Designing a Minibinder Against DhaL

How does a small helical protein cover a surface that mixes oily side chains, exposed backbone and charges of both signs? Nonpolar patches call for a close fit, while polar groups that lose their water need new partners. This is the problem posed by our site on DhaL, the ADP-binding subunit of the PTS-dependent dihydroxyacetone kinase from Pseudomonadota.

The target sequence is: MTVDATQLKDAITRACVGLHAAAPELNALDGRLGDGDLGATLDKCATEVEAALPLMSDTLTDVFRRAALGCANASGSSFGTLLAQALLTAAKQSESAVGLTRGDLVAIIRRVTEVLCARGGAKLGDKTVLDALNAVGEALEAASASDAGNAIACKAIEETLVAFRGRPNRIGRARMFAERSQGQDDPGMVALLRMAQSL

The starting binder, 87 residues long, is: MEKFINALQAGDFAKAKKAKSELLQEFFESGAPATKFGYLDTLLGMAKGINQMFRAVEKGEATAKEIENYKEYLEDSFDRLEEIANQ

Backbone model:
Amino acid sequence: MTVDATQLKDAITRACVGLHAAAPELNALDGRLGDGDLGATLDKCATEVEAALPLMSDTLTDVFRRAALGCANASGSSFGTLLAQALLTAAKQSESAVGLTRGDLVAIIRRVTEVLCARGGAKLGDKTVLDALNAVGEALEAASASDAGNAIACKAIEETLVAFRGRPNRIGRARMFAERSQGQDDPGMVALLRMAQSL
Amino acid sequence: MEKFINALQAGDFAKAKKAKSELLQEFFESGAPATKFGYLDTLLGMAKGINQMFRAVEKGEATAKEIENYKEYLEDSFDRLEEIANQ
């Protein structure tokens, strides 16, 4: 089974719907230790990506690149620009592909994780969306080819949320209040879950 | 860059975010590395973090441990900016 450009556009559309629906929840979670605007940020990103859909060609790289530009146009926040970079990295990784196998998706996830860790100086274990993304990549690699990819992703993210809930944030502004972060779910991980659930 | 720095100095984070978005479009066109996005994020995060901790201290709500965490966060942020600037 491969994911072509049409299927990627459909997945992106569903993820955008999920982000719109989750926006109030994400703002509330973000408001505990952050700015309280993560949901609004991702809602704007989703709106800009949706506006870009008619402009996307039938190549994987163009779909990813135009989605990245939409996110970059929507918000200058840290999370919005992180999402833009993730999509740009996926665009570069898919330049020669006409379809993405599960192995290709795992490779993209690993490369995105590597690039985004380098961007922010983050390490796995710091309690960021990157911990959840890494878990998704590992789960997809280990799973049977017959298992549904979105169900694998959702389970991996849910397990990551549980595993990190008691831990302090070790990077970013939340690190200043690390002790207050214990017992709180990372809003970025929840955002990733809501996108995966919508696929 | 000048618009971004001026907005940060004025404490206008909405304007700073807008300036950052404009710079990101330039970075897309140039093929700039991911760390250039990280540079802008680090500057904005430091400005917000300074403001956030200042308010917490003013209200008597910051613990000694949180003030130490803040100092470490700023030191690491400065180190990160230098690292990227030397690339």

All structures and outcomes here come from computational prediction of the interface, not from measurement. Each round changes the baseline, the best design so far, and every change is in the binder.

Round 1 makes S21->E, K48->V and N69->D, and computed binding goes down sharply. In the baseline, these positions hydrogen-bond to the backbone of target A72, pair with target D35, and hydrogen-bond to target M176 and E179, respectively. The variant cannot be placed reliably, so we can only suspect the missing positive charge, or a new acid facing target E179.

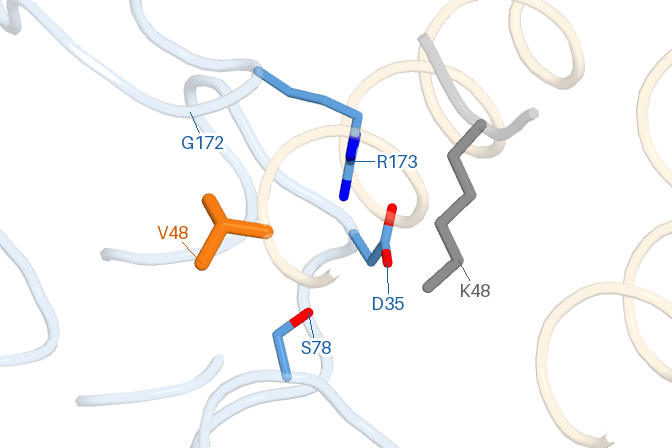
K48->V, laid onto the earlier design's pose, with the old side chain gray, the new one orange, and target D35 and R173 among the residues in blue. In every panel, a dashed line is a polar contact in that particular model; the discussion ignores those that don't recur across predictions.

Round 2 tries K17->S, E66->Q and N69->Q, giving a far poorer predicted binder. Binder K17 and E66 form salt bridges with target D37 and R180, which neutral replacements cannot keep. That is a plausible cause, but again there is no trustworthy pose to inspect.

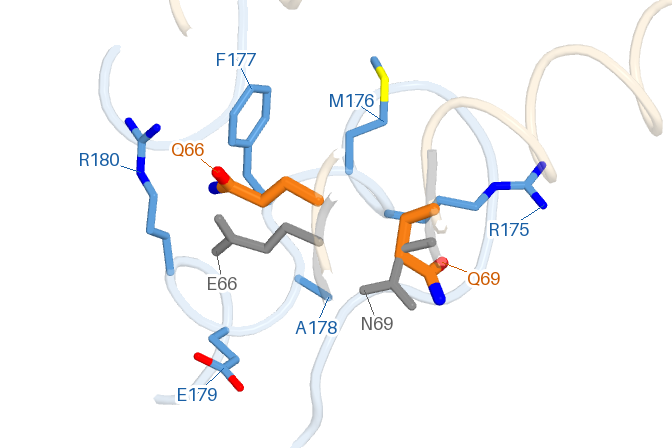
N69->Q and E66->Q beside target M176, F177, E179 and R180.

In round 3, Q25->T and F28->V leave predicted binding essentially unchanged. Threonine preserves the hydrogen bond to target N73, and valine still touches target L69 and L88 while losing A68. Smaller side chains seem adequate here, but the starting design remains the baseline.

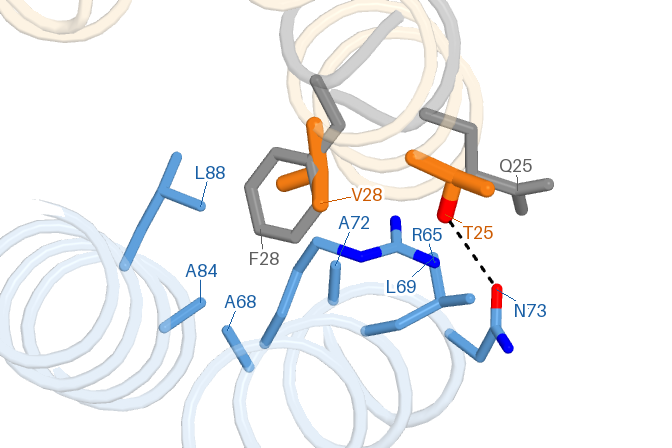
F28->V and Q25->T near target A68, L69, N73 and L88.

Round 4 combines Q25->T and F28->V with G45->E, and computed binding goes up. Since the first two were neutral together, the comparison points to G45->E. Glycine hardly reaches target R173, whereas glutamate forms a salt bridge with it and a hydrogen bond with target S78, probably satisfying polar groups that were underused. Binder D41 also shifts from target R119 to S78. All three changes enter the baseline.

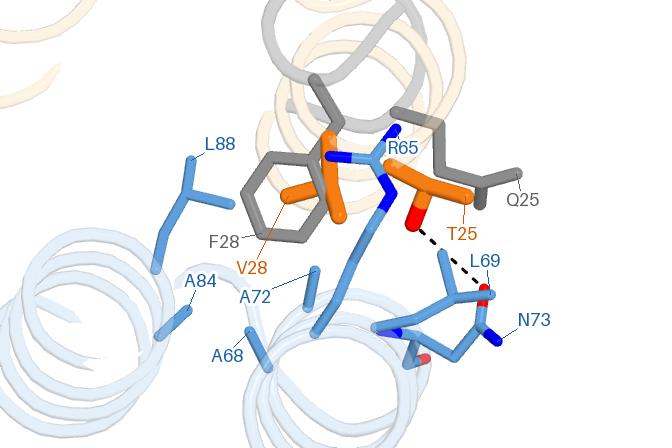
F28->V and Q25->T with target L69, A72, N73 and L88.

With F27->Y, I50->T and F78->L in round 5, predicted binding is about the same. Tyrosine loses the phenylalanine's steady contact with target L88, and the other two positions have no stable target partner before or after. Binder D41 returns from target S78 to R119. The baseline stands.

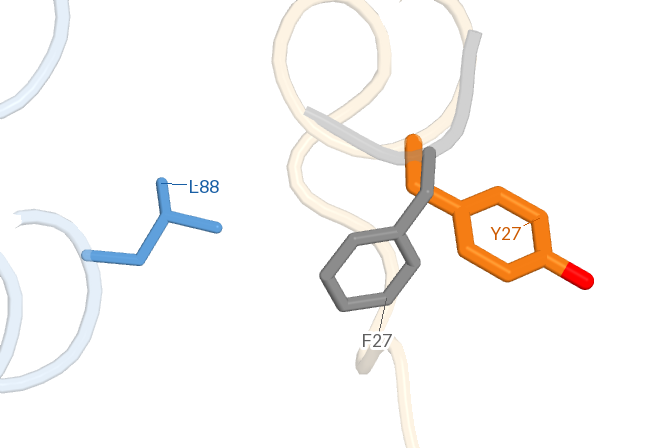
F27->Y next to target L88.

Round 6, with K48->V, E66->D and R80->K, comes out behind in the prediction. Valine rests against target R173 but gives up the salt bridge to target D35. Aspartate still pairs with target R180, yet sits near the like charge of target E179. At binder position 80, hydrogen bonding moves from the backbone of target A118 and R119 to G120. Any of these could contribute.

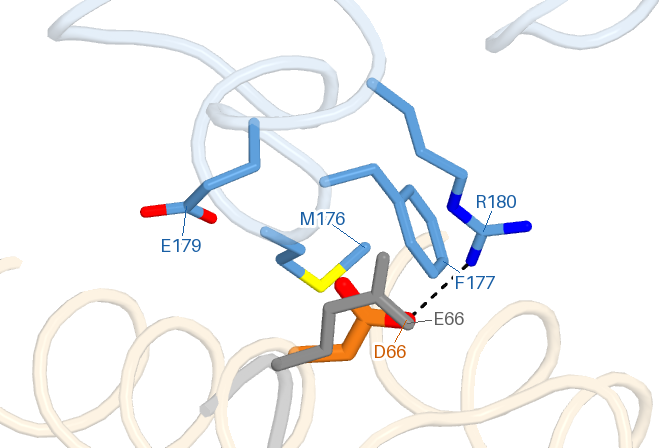
E66->D among target M176, F177, E179 and R180.

Round 7 makes F27->Y and G38->A, and predicted binding is improved. Here tyrosine touches target L88 just as phenylalanine does. Alanine brings a methyl group against target R119, where glycine had no lasting contact, and it generally favors a helix more than glycine. That makes it the likelier contributor, though it is not tested alone. Both changes are carried forward.

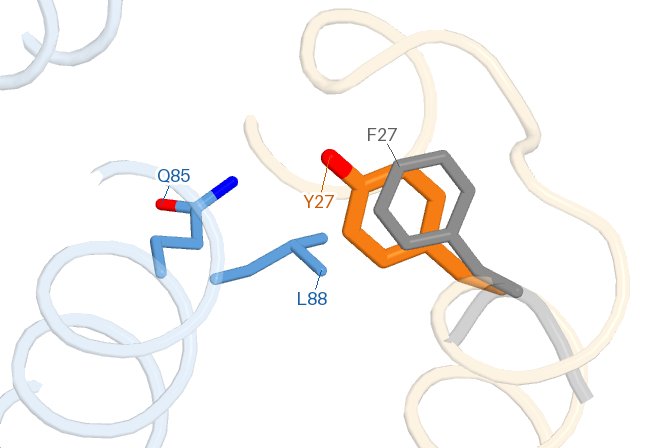
F27->Y beside target Q85 and L88.

In round 8, E66->L and N69->D reduce predicted binding. Leucine trades the salt bridge to target R180 and contact with F177 for packing against target M176. Aspartate loses the asparagine's hydrogen bonds to target E179 and the M176 backbone. A carboxylate cannot donate hydrogen bonds as an amide does, which may explain part of the loss.

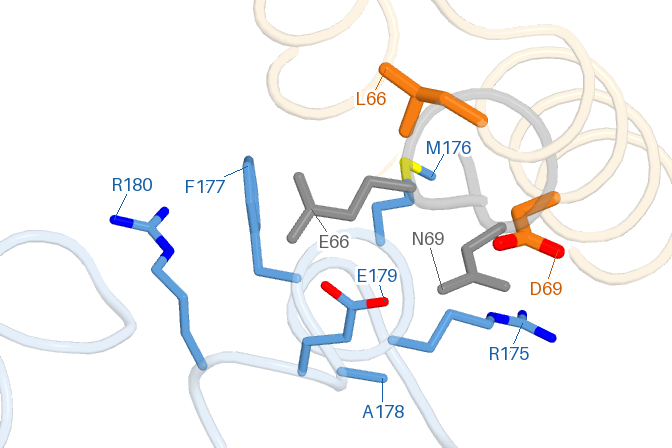
N69->D and E66->L near target M176, F177, E179 and R180.

Round 9 introduces A56->E, E66->L and D76->N, and the design comes out far behind in the prediction. The new glutamate takes over the salt bridge to target R180 that leucine gives up, but asparagine loses the one to target R175. Binder Q52 and M53 also slip off target M176 and F177, respectively. Replacing one charge pair apparently does not make up for disturbing its surroundings.

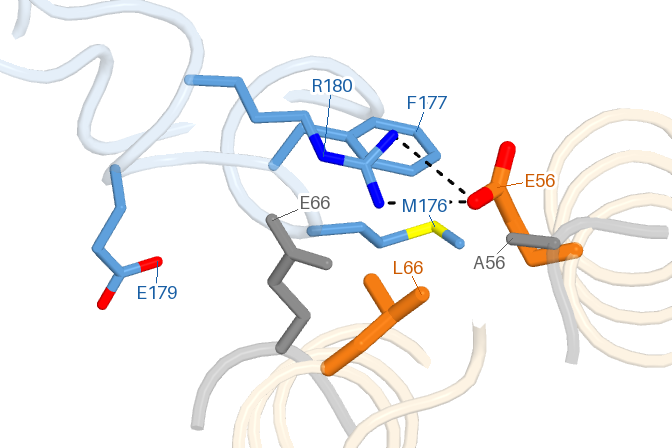
E66->L and A56->E with target M176, F177 and R180.

Round 10 tests K48->Y and E72->D, and computed binding goes down. Tyrosine keeps contact with target R173 but cannot form lysine's salt bridge with target D35. Binder E72 pairs with target R175, which aspartate, one methylene shorter, only grazes. Both charge and reach may matter, and this round cannot separate them.

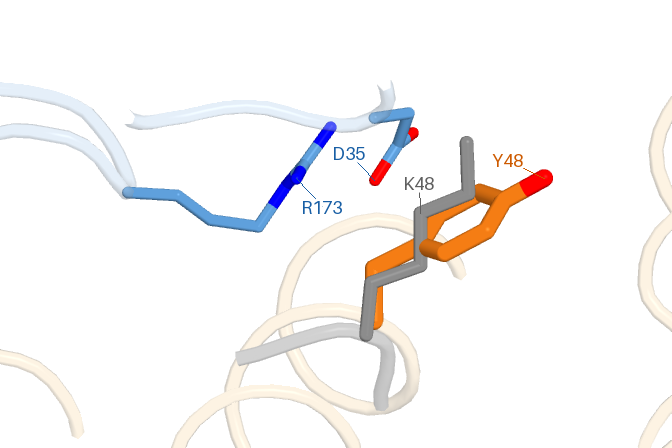
K48->Y with target D35 and R173.

After G49->S, M53->W and R80->W in round 11, predicted binding stays about level. Serine makes fuller contact with target R173 and M176, and binder W53 lies against target F177 as methionine did. Binder W80 keeps a backbone hydrogen bond to target R119, loses that to A118, and leans on target R119 and G120. Added packing brings no clear gain, and none of these changes is kept.

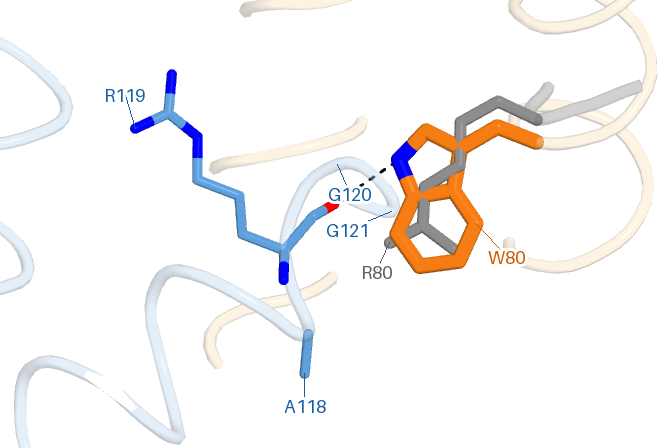
R80->W alongside target A118, R119, G120 and G121.

Round 12 makes K48->H, A62->D and E72->Y, yielding a much poorer predicted binder. Histidine hydrogen-bonds to target D35 and R173, and tyrosine rests on target R175, but the salt bridges at both positions are gone. Aspartate loses alanine's faint contact with target R180. Packing around target M176 and F177 also thins, and new salt bridges elsewhere seem not to compensate.

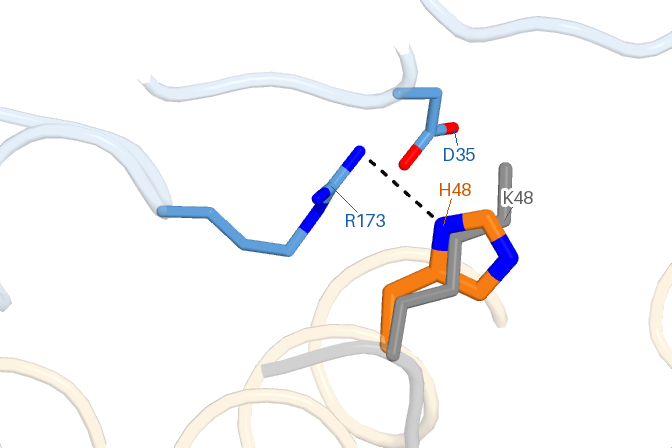
K48->H near target D35 and R173.

In round 13, K20->R and D41->P greatly reduce predicted binding. Arginine hydrogen-bonds to the backbone of target G76 and S77 but drops lysine's bond to target T81. Proline loses aspartate's hydrogen bond to target S78. It also lacks the backbone NH that a helix relies on, so strain in the binder's third helix is a reasonable, unproven suspicion.

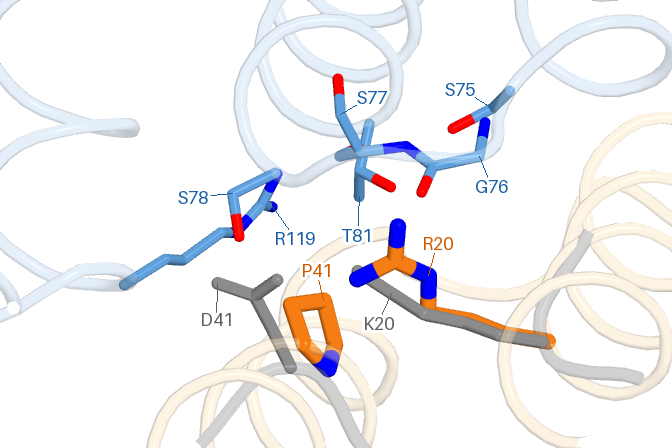
K20->R and D41->P beside target G76, S77, S78 and T81.

Round 14 brings A38->D, K48->E and Q52->E, and computed binding goes down. Each new acid finds a salt bridge, the first with target R119 and the others with target R173. However, binder E48 now faces the like charge of target D35, and position 52 loses its hydrogen bond to the target L33 backbone and its packing against target M176 and F177. Pairing with arginines seems not to repay what is displaced.

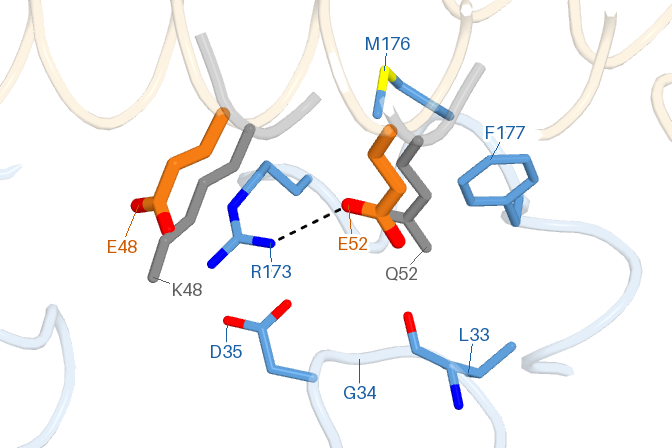
Q52->E and K48->E among target L33, D35, R173, M176 and F177.

Round 15, with T35->S, I50->T and F78->L, comes out ahead in the prediction. Serine only brushes target R119, where threonine had no steady contact, and the other two positions still lack a stable target partner. Elsewhere, the backbone of binder A34 gains a hydrogen bond to target Q85, and binder M53 reaches target M176. The changed residues' own contacts do not explain the gain. All three changes are kept.

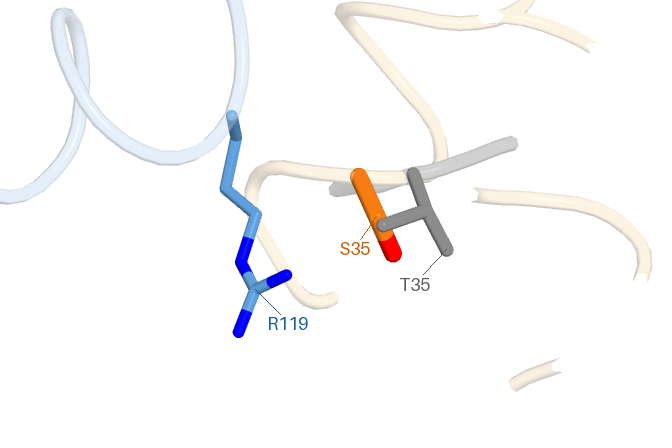
T35->S near target R119.

This design is the best overall and a far better predicted binder than the start. It carries Q25->T, F27->Y, F28->V, T35->S, G38->A, G45->E, I50->T and F78->L.

Its sequence is: MEKFINALQAGDFAKAKKAKSELLTEYVESGAPASKFAYLDTLLEMAKGTNQMFRAVEKGEATAKEIENYKEYLEDSLDRLEEIANQ

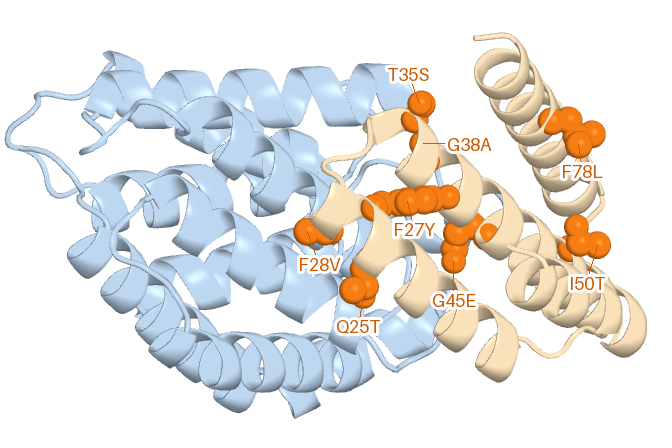
The whole final complex, with the target pale blue, the binder pale orange, and side chains that differ from the start as orange spheres.

What does this target want from a binder? The predictions favor precisely placed charges. The clearest case is glutamate at binder position 45, facing target R173 and S78. They also favor keeping binder K48 opposite target D35, binder E66 opposite target R180, and binder E72 and D76 near target R175. Every variant altering these four does worse, though always with other changes present. The same caution applies to binder K17, which pairs with target D37, and to the hydrogen bonds of binder K20 and D41.

Around target M176 and F177, the favored design uses hydrogen-bonding amides at binder positions 52 and 69, with packing from binder M53, A56, Y70 and Y73. Modest nonpolar side chains suffice elsewhere: valine at binder position 28 against target L69, and alanine at 38 against target R119. The predictions caution against acids beside target D35 or E179, shortening or neutralizing the acids that reach target R175, and proline within an interface helix. Extra aromatic bulk at binder positions 53 and 80 offers no evident predicted benefit.